# Reading a minibinder's interface, mutation by mutation

The target is a bacterial uroporphyrinogen decarboxylase (URO-D) domain-containing protein.

Target sequence: MEPFLRYTQLRGLERAMLDLVEKPDIVDYCLEQIFQLYYRITMGIFDEIGNKVLLTMVAEDLGSQETLLFSPDTIRKFLLPRMKKMMGLAHENGSWVITHSDGAIRDIIPDLIDCGMDVLNPVQWRCKGMDRKLLKQDFGNKICFHGAMDNQYTMPFGTVDQVKQEVIDNIRILGENGGYFLGPCHNLQSITPPENIVAMYETAYENGWY

Starting binder: SFFFRPKSLDELRALSIAFLSLEDEDNPVSLVIIRDGDDLYIFLAGNLAKLSPFQKDIIRRVLSIFRRR

Folding the sequences together gives this model.
């Protein structure tokens, strides 16, 4: 569920960003309408199977390779209130929250934790400020981490030995005392060498993650 | 029962979870593997009737890793 991302798909990213400045009340109204639809659907799902849901995804696209896509104040004003409401709904139903946001988002991680994030998805460690060891050191006592198998180079273009080493590194760094959920940062496409995918799981199994 | 529902962060941290999502031919397929102590749970979701050769090969090979004898 990603209300602002849906708004940008309807409006175009550049126009959507201008709308936040020029037409903030209209943006807020549209985000609220999109959110309410997702919230009602999610309530319906929890009514049917709520006691069987382990993880609920609450997401927005907040980062680029180098920085946040919005100022922290914009994120706090337009995005976090609705994310917090959805995270609250998940917690009320006994579910943990996994939050997907690509990129260089370190500066907003404390705010996401305060909203109710339990699992950071993904750890894109090639992005600025997303160092695996520093993230684990600074936030590992409050959240779990997901991903960190690199979709930009390692999975599609790396050697099998590079994949294996990255699994070992991720388990050692992010998995210290538990709290690491192994996986690629994004969906793997069919151009990904099958041997790299298998090596990821073989190495994880051999190193006791399974 | 509560075998999938940790009650605390420490219990959540104790789970080993592996995620894999394979996209091919407009058919996203997810494989999720959860280890809870000695128990292993494998979940596969998507349109399983329309798996591509790529998806079938990966799923078969990954599942063979976790078979115990």
């Amino acid at each position: 569920m990603e209300p602002f991302l849906r708004y940008t798909q309807l409006r175009g990213l550049e126009r959507a960003m201008l709308d936040l400045v020029e037409k903030p009340d209209i943006v807020d109204y549209c985000l609220e309408q999109i959110f309410q639809l997702y919230y009602r659907i999610t309530m319906g799902i929890f009514d049917e199977i709520g006691n069987k849901v382990l993880l609920t995804m609450v997401a927005e696209d907040l980062g680029s390779q180098e920085t946040l896509l919005f100022s922290p104040d914009t994120i706090r004003k337009f995005l976090l209130p609705r994310m917090k409401k959805m995270m609250g709904l998940a917690h009320e139903n006994g579910s943990w929250v996994i939050t997907h946001s690509d990129g260089a988002i370190r500066d907003i991680i404390p705010d996401l934790i305060d909203c109710g994030m339990d699992v950071l998805n993904p750890v894109q460690w090639r992005c600025k400020g997303m160092d695996r060891k520093l993230l684990k050191q600074d936030f590992g006592n409050k959240i779990c981490f997901h991903g960190a198998m690199d979709n930009q180079y390692t999975m599609p273009f790396g050697t099998v030995d590079q994949v294996k080493q990255e699994v070992i590194d991720n388990i050692r760094i992010l998995g210290e005392n538990g709290g690491y959920f192994l996986g690629p940062c994004h969906n793997l496409q069919s151009i990904t060498p099958p041997e790299n995918i298998v090596a990821m799981y073989e190495t994880a199994y051999e190193n006791g993650w399974y | 029962s509560f075998f999938f529902r940790p009650k605390s962060l420490d219990e959540l941290r104790a789970l080993s979870i592996a995620f894999l999502s394979l996209e091919d031919e407009d058919n996203p397929v997810s494989l999720v593997i959860i280890r809870d102590g000695d128990d292993l749970y494998i979940f596969l979701a998507g349109n399983l009737a329309k798996l591509s050769p790529f998806q079938k090969d990966i799923i078969r090979r990954v599942l063979s890793i976790f078979r115990r004898r």

Every structure and outcome here is a computed prediction, untested by experiment.

## 1. Binder positions 13, 21 and 58

The starting binder is the first reference. Its Arg13 hydrogen-bonds to the backbone of target Gly140 and Gly179, Ser21 pairs with target Leu188, and Ile58 touches target Pro194 and Ile197. What happens with histidine in place of Arg13, alanine in place of Ser21 and valine in place of Ile58?

Prediction: The design underperforms badly in silico. The pose shifts, and although Val58 keeps its partners, His13 and Ala21 lose their hydrogen bonds, a likely cost.

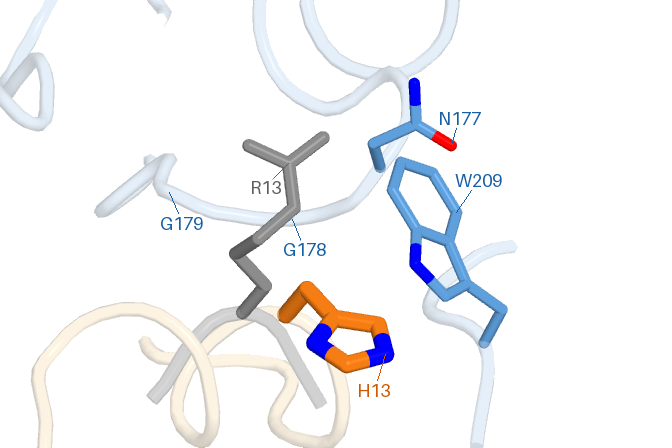
Histidine in place of Arg13 near target Gly178 and Gly179, with the old binder overlaid on the new pose (old side chain gray, new orange, target blue). Only one of the repeated predictions is pictured each time, with dashes for its possible hydrogen bonds; the description keeps to bonds found in a majority of the models.

## 2. Binder positions 5, 31 and 54

Arg5 hydrogen-bonds to target backbone around Gly50 and Gly94, Leu31 grazes target Tyr201, and Phe54 covers target Gln189, Ser190, Pro194 and Ile197. How does tyrosine in place of Arg5 fare, with phenylalanine in place of Leu31 and serine in place of Phe54?

Prediction: It falls far behind in silico. Tyr5 bonds to target Lys52 instead, while Phe31 and Ser54 make no lasting contact. Serine is probably too small to cover the patch.

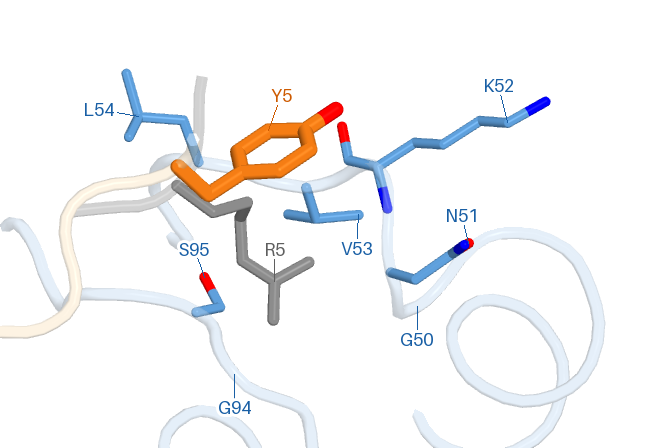
Tyrosine in place of Arg5, near target Asn51, Lys52 and Leu54.

## 3. Binder positions 34, 35 and 68

Ile34 brushes target Leu54, Arg35 hydrogen-bonds to the backbone of target Gly208 and Tyr210, and Arg68 has no steady partner. What about phenylalanine in place of both Ile34 and Arg35, and leucine in place of Arg68?

Prediction: This design underperforms heavily in silico. Of the new residues, only Phe35 engages the target, at Tyr205 and Trp209. Its ring cannot donate hydrogen bonds, which may contribute.

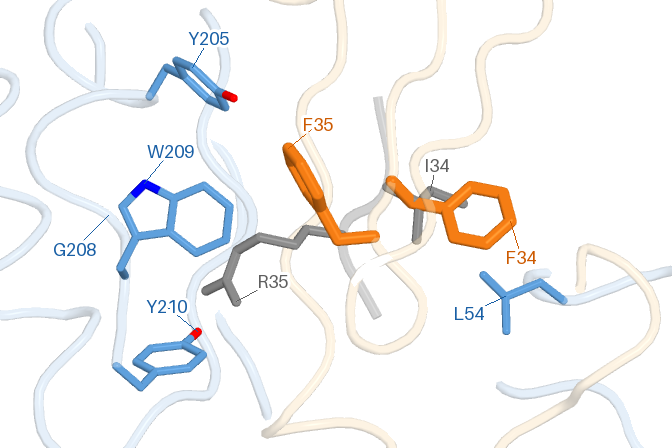
Phenylalanine in place of Ile34 and Arg35, with target Leu54, Tyr205 and Trp209.

## 4. Binder positions 21 and 69

Ser21 rests on target Asn187 and pairs with Leu188, while Arg69 is free of the target. What follows from proline in place of Ser21 and asparagine in place of Arg69?

Prediction: The design outperforms the reference in silico and replaces it. Pro21 keeps its contacts and adds target Pro184, and binder Asp24 bonds to target Ser190. Asn69 stays free, so proline's snug, rigid ring is the likelier cause.

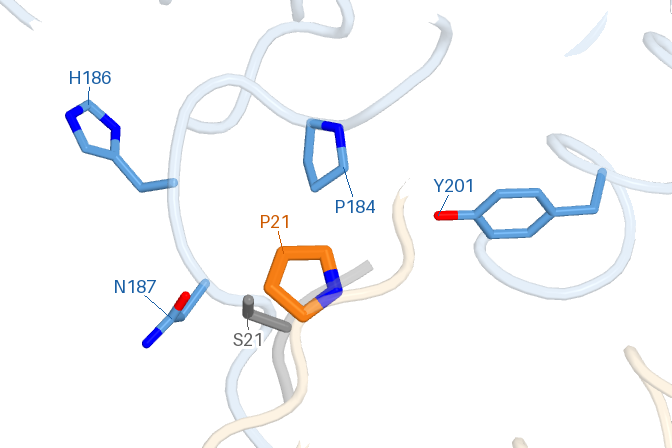
Proline in place of Ser21, near target Pro184 and Asn187.

## 5. Binder positions 8 and 9

Ser8 skims target Trp96, and Leu9 leans on target Lys142. How do leucine in place of Ser8 and tryptophan in place of Leu9 compare?

Prediction: They underperform by a wide margin in silico. Trp9 spreads across target Trp96 and Lys142 to Cys144, but binder Arg13 loses its bond to target Gly140. The added bulk may displace neighbouring residues.

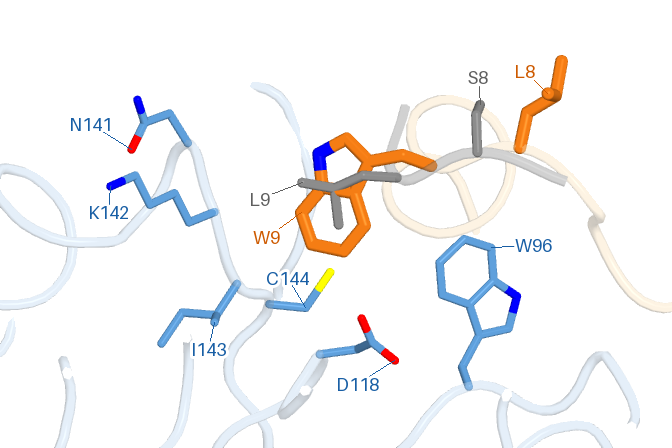
Leucine in place of Ser8 and tryptophan in place of Leu9, near target Trp96 and Lys142.

## 6. Binder positions 17, 24 and 54

In the first strand, Ile17 touches target Phe181 and pairs with Leu182. Asp24 and Phe54 both meet target Ser190. What of tryptophan in place of Ile17, histidine in place of Asp24 and leucine in place of Phe54?

Prediction: The design underperforms severely in silico, with no reliable pose. Crowding at position 17 is possible, but no contacts can confirm it.

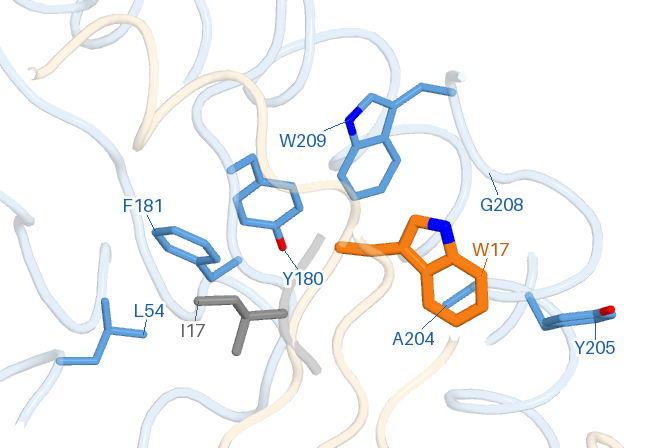
Tryptophan in place of Ile17, near target Phe181.

## 7. Binder positions 16 and 17

Ser16 lies against target Trp209, and Ile17 against target Phe181. What changes with tyrosine in place of Ser16 and methionine in place of Ile17?

Prediction: It trails far behind in silico. Tyr16 moves to target Tyr210, and Met17 keeps isoleucine's partners. The contacts explain little, though branched isoleucine generally suits a strand better.

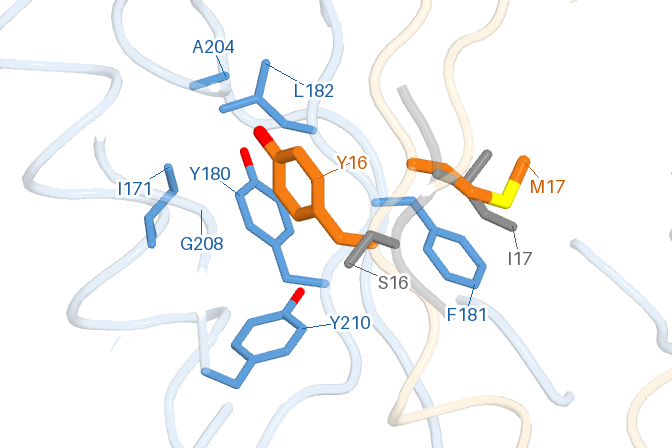
Tyrosine in place of Ser16 and methionine in place of Ile17, near target Phe181 and Tyr210.

## 8. Binder positions 8 and 69

Ser8 only grazes target Trp96, and Asn69 has no steady partner. How does tryptophan in place of Ser8 do, with phenylalanine in place of Asn69?

Prediction: The pair underperforms sharply in silico and yields no trustworthy pose. Position 8, just before the first helix, may need a small polar residue to cap it.

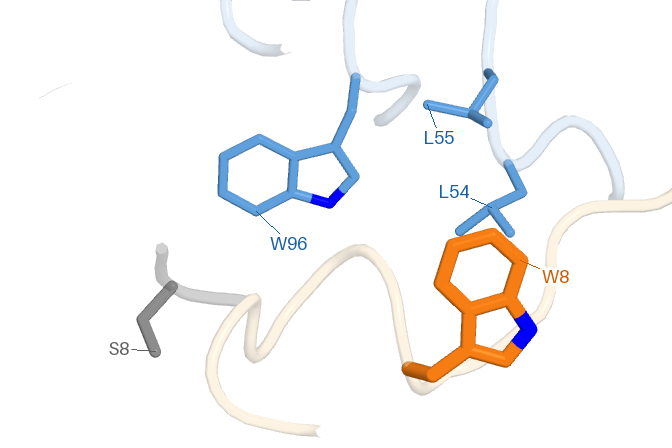
Tryptophan in place of Ser8, overlaid on the earlier pose near target Trp96.

## 9. Binder positions 18, 19 and 60

Ala18 touches target Tyr201 and Trp209, Phe19 sits against target His146 and Phe181, and Arg60 makes no steady contact. What about asparagine in place of Ala18, histidine in place of Phe19 and glutamate in place of Arg60?

Prediction: This design outperforms in silico and becomes the reference. Asn18 hydrogen-bonds to the backbone of target Trp209, and His19 to target His146, while Glu60 stays free. Matching polar partners plausibly helps, though no mutation is isolated.

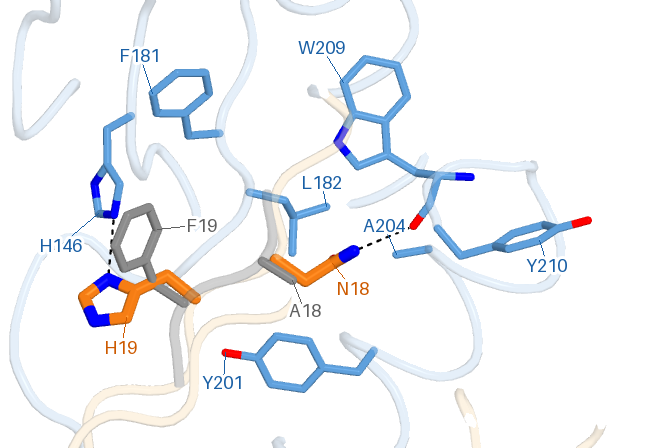
Asparagine in place of Ala18 and histidine in place of Phe19, near target His146, Tyr201 and Trp209.

## 10. Binder positions 4, 18 and 21

Phe4 has no steady partner, Asn18 bonds to target Trp209, and Pro21 meets target Pro184 and Asn187. What results from methionine in place of Phe4, glutamine in place of Asn18 and leucine in place of Pro21?

Prediction: The design underperforms in silico. Met4 stays free and Gln18 keeps the bond, but Leu21 loses target Pro184, again suggesting that proline fits best.

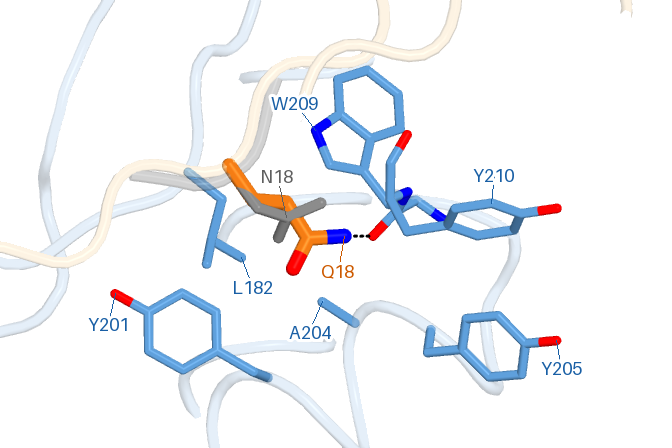
Glutamine in place of Asn18, near target Tyr201, Trp209 and Tyr210.

## 11. Binder positions 5, 34 and 54

Arg5 bonds to target backbone around Gly50 and Gly94, Ile34 brushes target Leu54, and Phe54 covers target Gln189, Ser190 and Ile197. How about lysine in place of Arg5, glutamate in place of Ile34 and methionine in place of Phe54?

Prediction: It underperforms greatly in silico, and its placement is uncertain. Charging a hydrophobic strand position or removing the ring at 54 could be responsible.

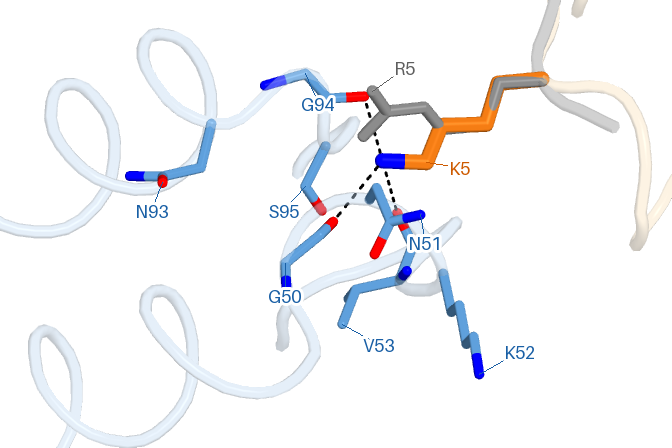
Lysine in place of Arg5, near target Gly50, Asn51 and Gly94.

## 12. Binder positions 8, 13 and 18

Ser8 skims target Trp96, while Arg13 and Asn18 bond to the backbone of target Gly140 and Trp209, respectively. What happens with leucine in place of Ser8, threonine in place of Arg13 and aspartate in place of Asn18?

Prediction: No dependable pose emerges, and the design underperforms steeply in silico. Threonine probably lacks arginine's reach, and aspartate lacks asparagine's hydrogen-bond donor.

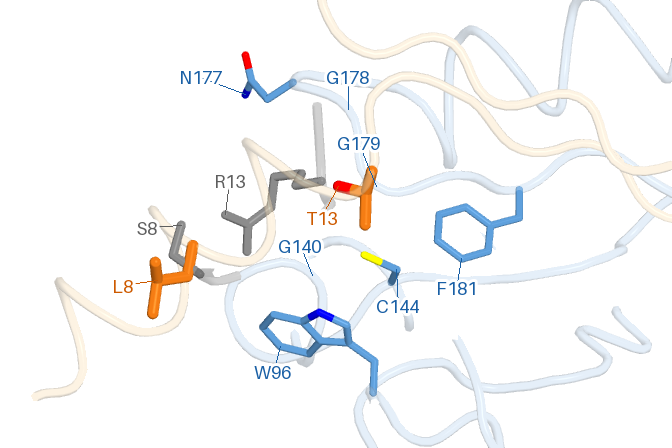
Leucine in place of Ser8 and threonine in place of Arg13, overlaid on the earlier pose near target Trp96 and Gly140.

## 13. Binder positions 17, 34 and 61

Ile17 touches target Phe181, Ile34 grazes target Leu54, and Arg61 forms a salt bridge with target Glu195. What of phenylalanine in place of Ile17, threonine in place of Ile34 and glutamate in place of Arg61?

Prediction: The design ranks far lower in silico, without a credible pose. Repulsion between Glu61 and target Glu195 is one candidate cause.

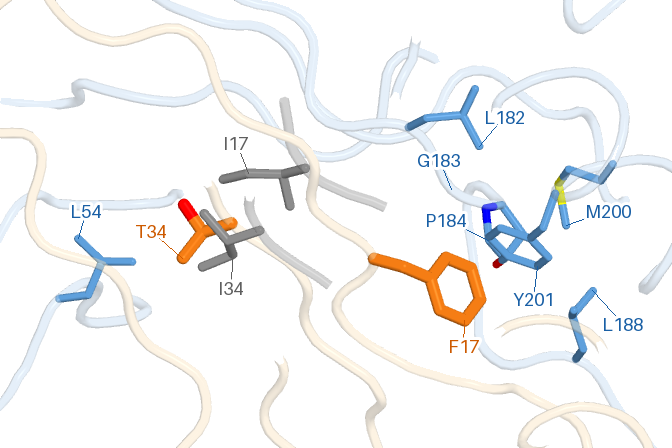
Phenylalanine in place of Ile17 and threonine in place of Ile34, overlaid on the earlier pose with target Leu54, Leu182 and Tyr201.

## 14. Binder positions 5, 8 and 14

Arg5 bonds to target backbone around Gly50 and Gly94, Ser8 skims target Trp96, and Ala14 has no steady partner. How does valine in place of Arg5 fare, with threonine in place of Ser8 and arginine in place of Ala14?

Prediction: It outperforms in silico and is the new reference. Val5 trades the hydrogen bonds for packing on target Lys52 and Leu54, while Thr8 and Arg14 hardly touch the target. Binder Ser16 gains a bond to target Gly208, and Asn18 loses its bond to target Trp209. Compact hydrophobic packing may suit position 5.

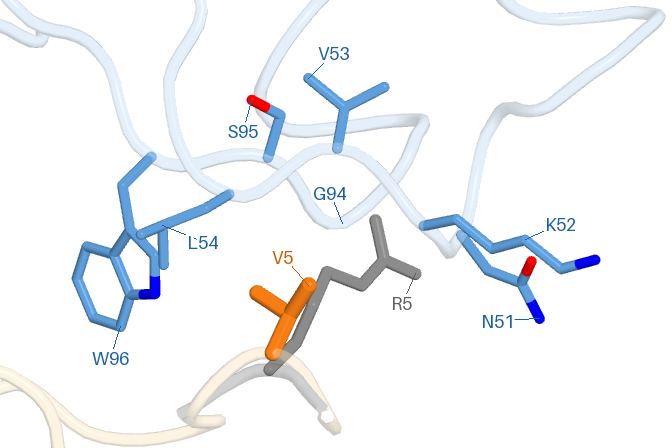
Valine in place of Arg5, near target Lys52 and Leu54.

## 15. Binder positions 9, 26 and 54

Leu9 leans on target Lys142, Asp26 is free, and Phe54 covers target Gln189, Ser190 and Ile197. What about lysine in place of Leu9, glycine in place of Asp26 and tryptophan in place of Phe54?

Prediction: The design roughly ties in silico, so the reference stays. Lys9 forms a salt bridge with target Asp118, Gly26 stays free, and Trp54 exchanges target Ile197 for Leu188. Gains and losses may cancel.

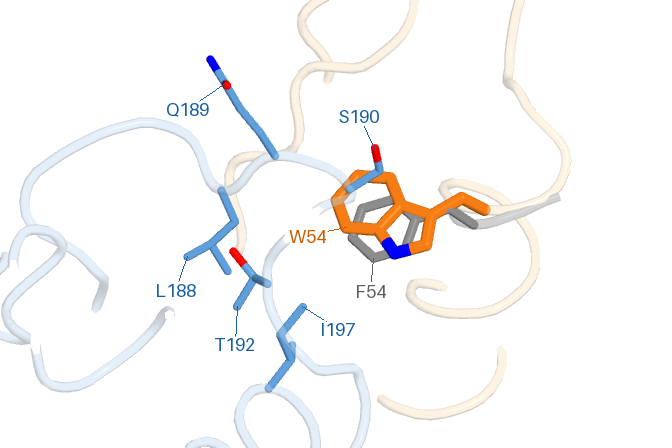
Tryptophan in place of Phe54, near target Leu188, Gln189 and Ser190.

## 16. Binder positions 13, 15 and 62

Arg13 bonds to target Gly140 and Gly179, Leu15 brushes target Leu54, Phe181 and Tyr210, and Val62 touches target Tyr201. What follows from methionine in place of Arg13, lysine in place of Leu15 and leucine in place of Val62?

Prediction: It underperforms drastically in silico. Lys15 only grazes target Phe181, and Leu62 keeps its partner. Met13 packs more widely but cannot bond to target Gly140, probably a costly exchange.

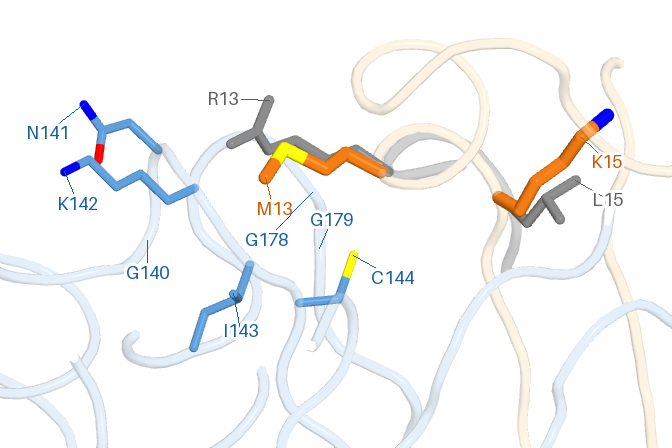
Methionine in place of Arg13 and lysine in place of Leu15, with target Gly140, Cys144 and Gly179.

## 17. Binder positions 8, 16 and 54

Thr8 skims target Trp96, Ser16 bonds to target Gly208, and Phe54 covers target Gln189, Ser190 and Ile197. How do serine in place of Thr8, threonine in place of Ser16 and tryptophan in place of Phe54 compare?

Prediction: They perform on par with the reference in silico and are not kept. Ser8 still skims, Thr16 swaps its bond for packing on target Trp209, and Trp54 adds target Leu188. Similar chemistry seems tolerated.

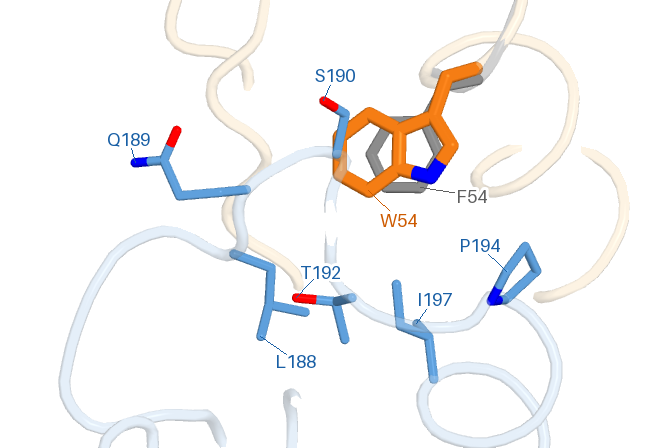
Tryptophan in place of Phe54, near target Leu188, Ser190 and Ile197.

## 18. Binder positions 13, 22 and 66

Arg13 bonds to target Gly140, Leu22 touches target Leu188, and Phe66 lies against target Tyr201 and Tyr205. What happens with glutamate in place of Arg13, lysine in place of Leu22 and glutamate in place of Phe66?

Prediction: The design underperforms markedly in silico, with no convincing pose. Losing arginine's donors and putting charges against hydrophobic surfaces could both contribute.

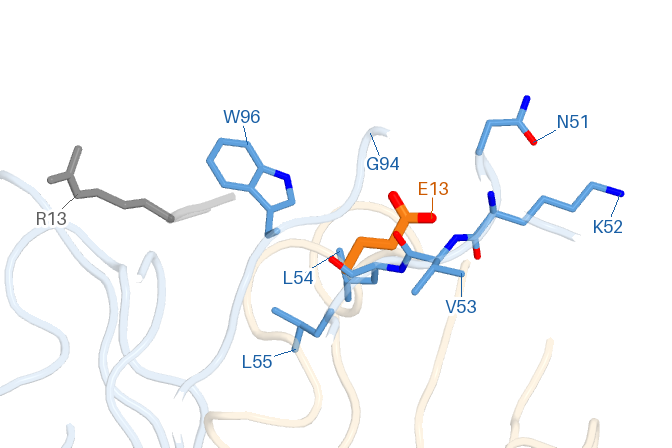
Glutamate in place of Arg13, overlaid on the earlier pose with target Lys52, Leu54 and Trp96.

## What the predictions favor

Design 14 is the best overall and far outperforms the start in silico, with a confidently modelled interface. It carries Val5, Thr8, Arg14, Asn18, His19, Pro21, Glu60 and Asn69.

Final binder: SFFFVPKTLDELRRLSINHLPLEDEDNPVSLVIIRDGDDLYIFLAGNLAKLSPFQKDIIERVLSIFRRN

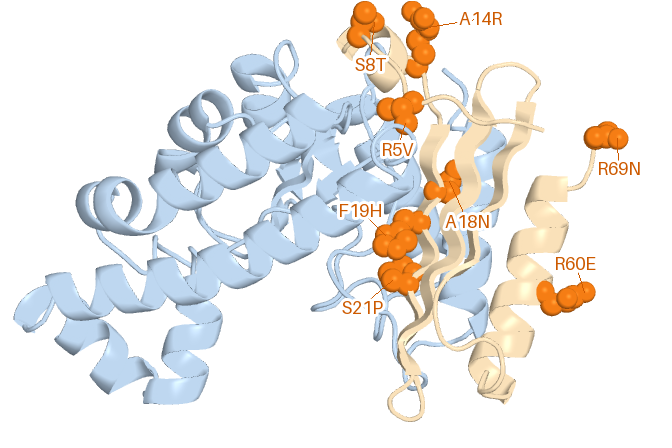
The final complex, with the target pale blue, the binder pale orange and mutated side chains as orange spheres.

Because mutations come in groups, each preference is an inference. The predictions favor a binder strand, residues 17 to 23, that pairs with the backbone of target Leu182 and Leu188. It does best with isoleucine at 17, asparagine at 18, histidine at 19 facing target His146, and proline at 21 against target Pro184.

Ahead of that strand, they favor valine at 5 against target Leu54, serine or threonine at 8 and 16, and arginine at 13 reaching target Gly140. Binder Leu12, never varied, rests on target Trp96 and Phe181.

In the second helix, they favor phenylalanine or tryptophan at 54, arginine at 61 opposite target Glu195, and hydrophobic residues at 58, 62, 65 and 66 along the target surface from Pro194 to Tyr205.

The changes to avoid are replacing binder Arg13, Ile17 or Ile34, adding bulk at 8, removing the ring at 54, and putting charges at 22 or 66. Extra contacts alone do not ensure stronger predicted binding.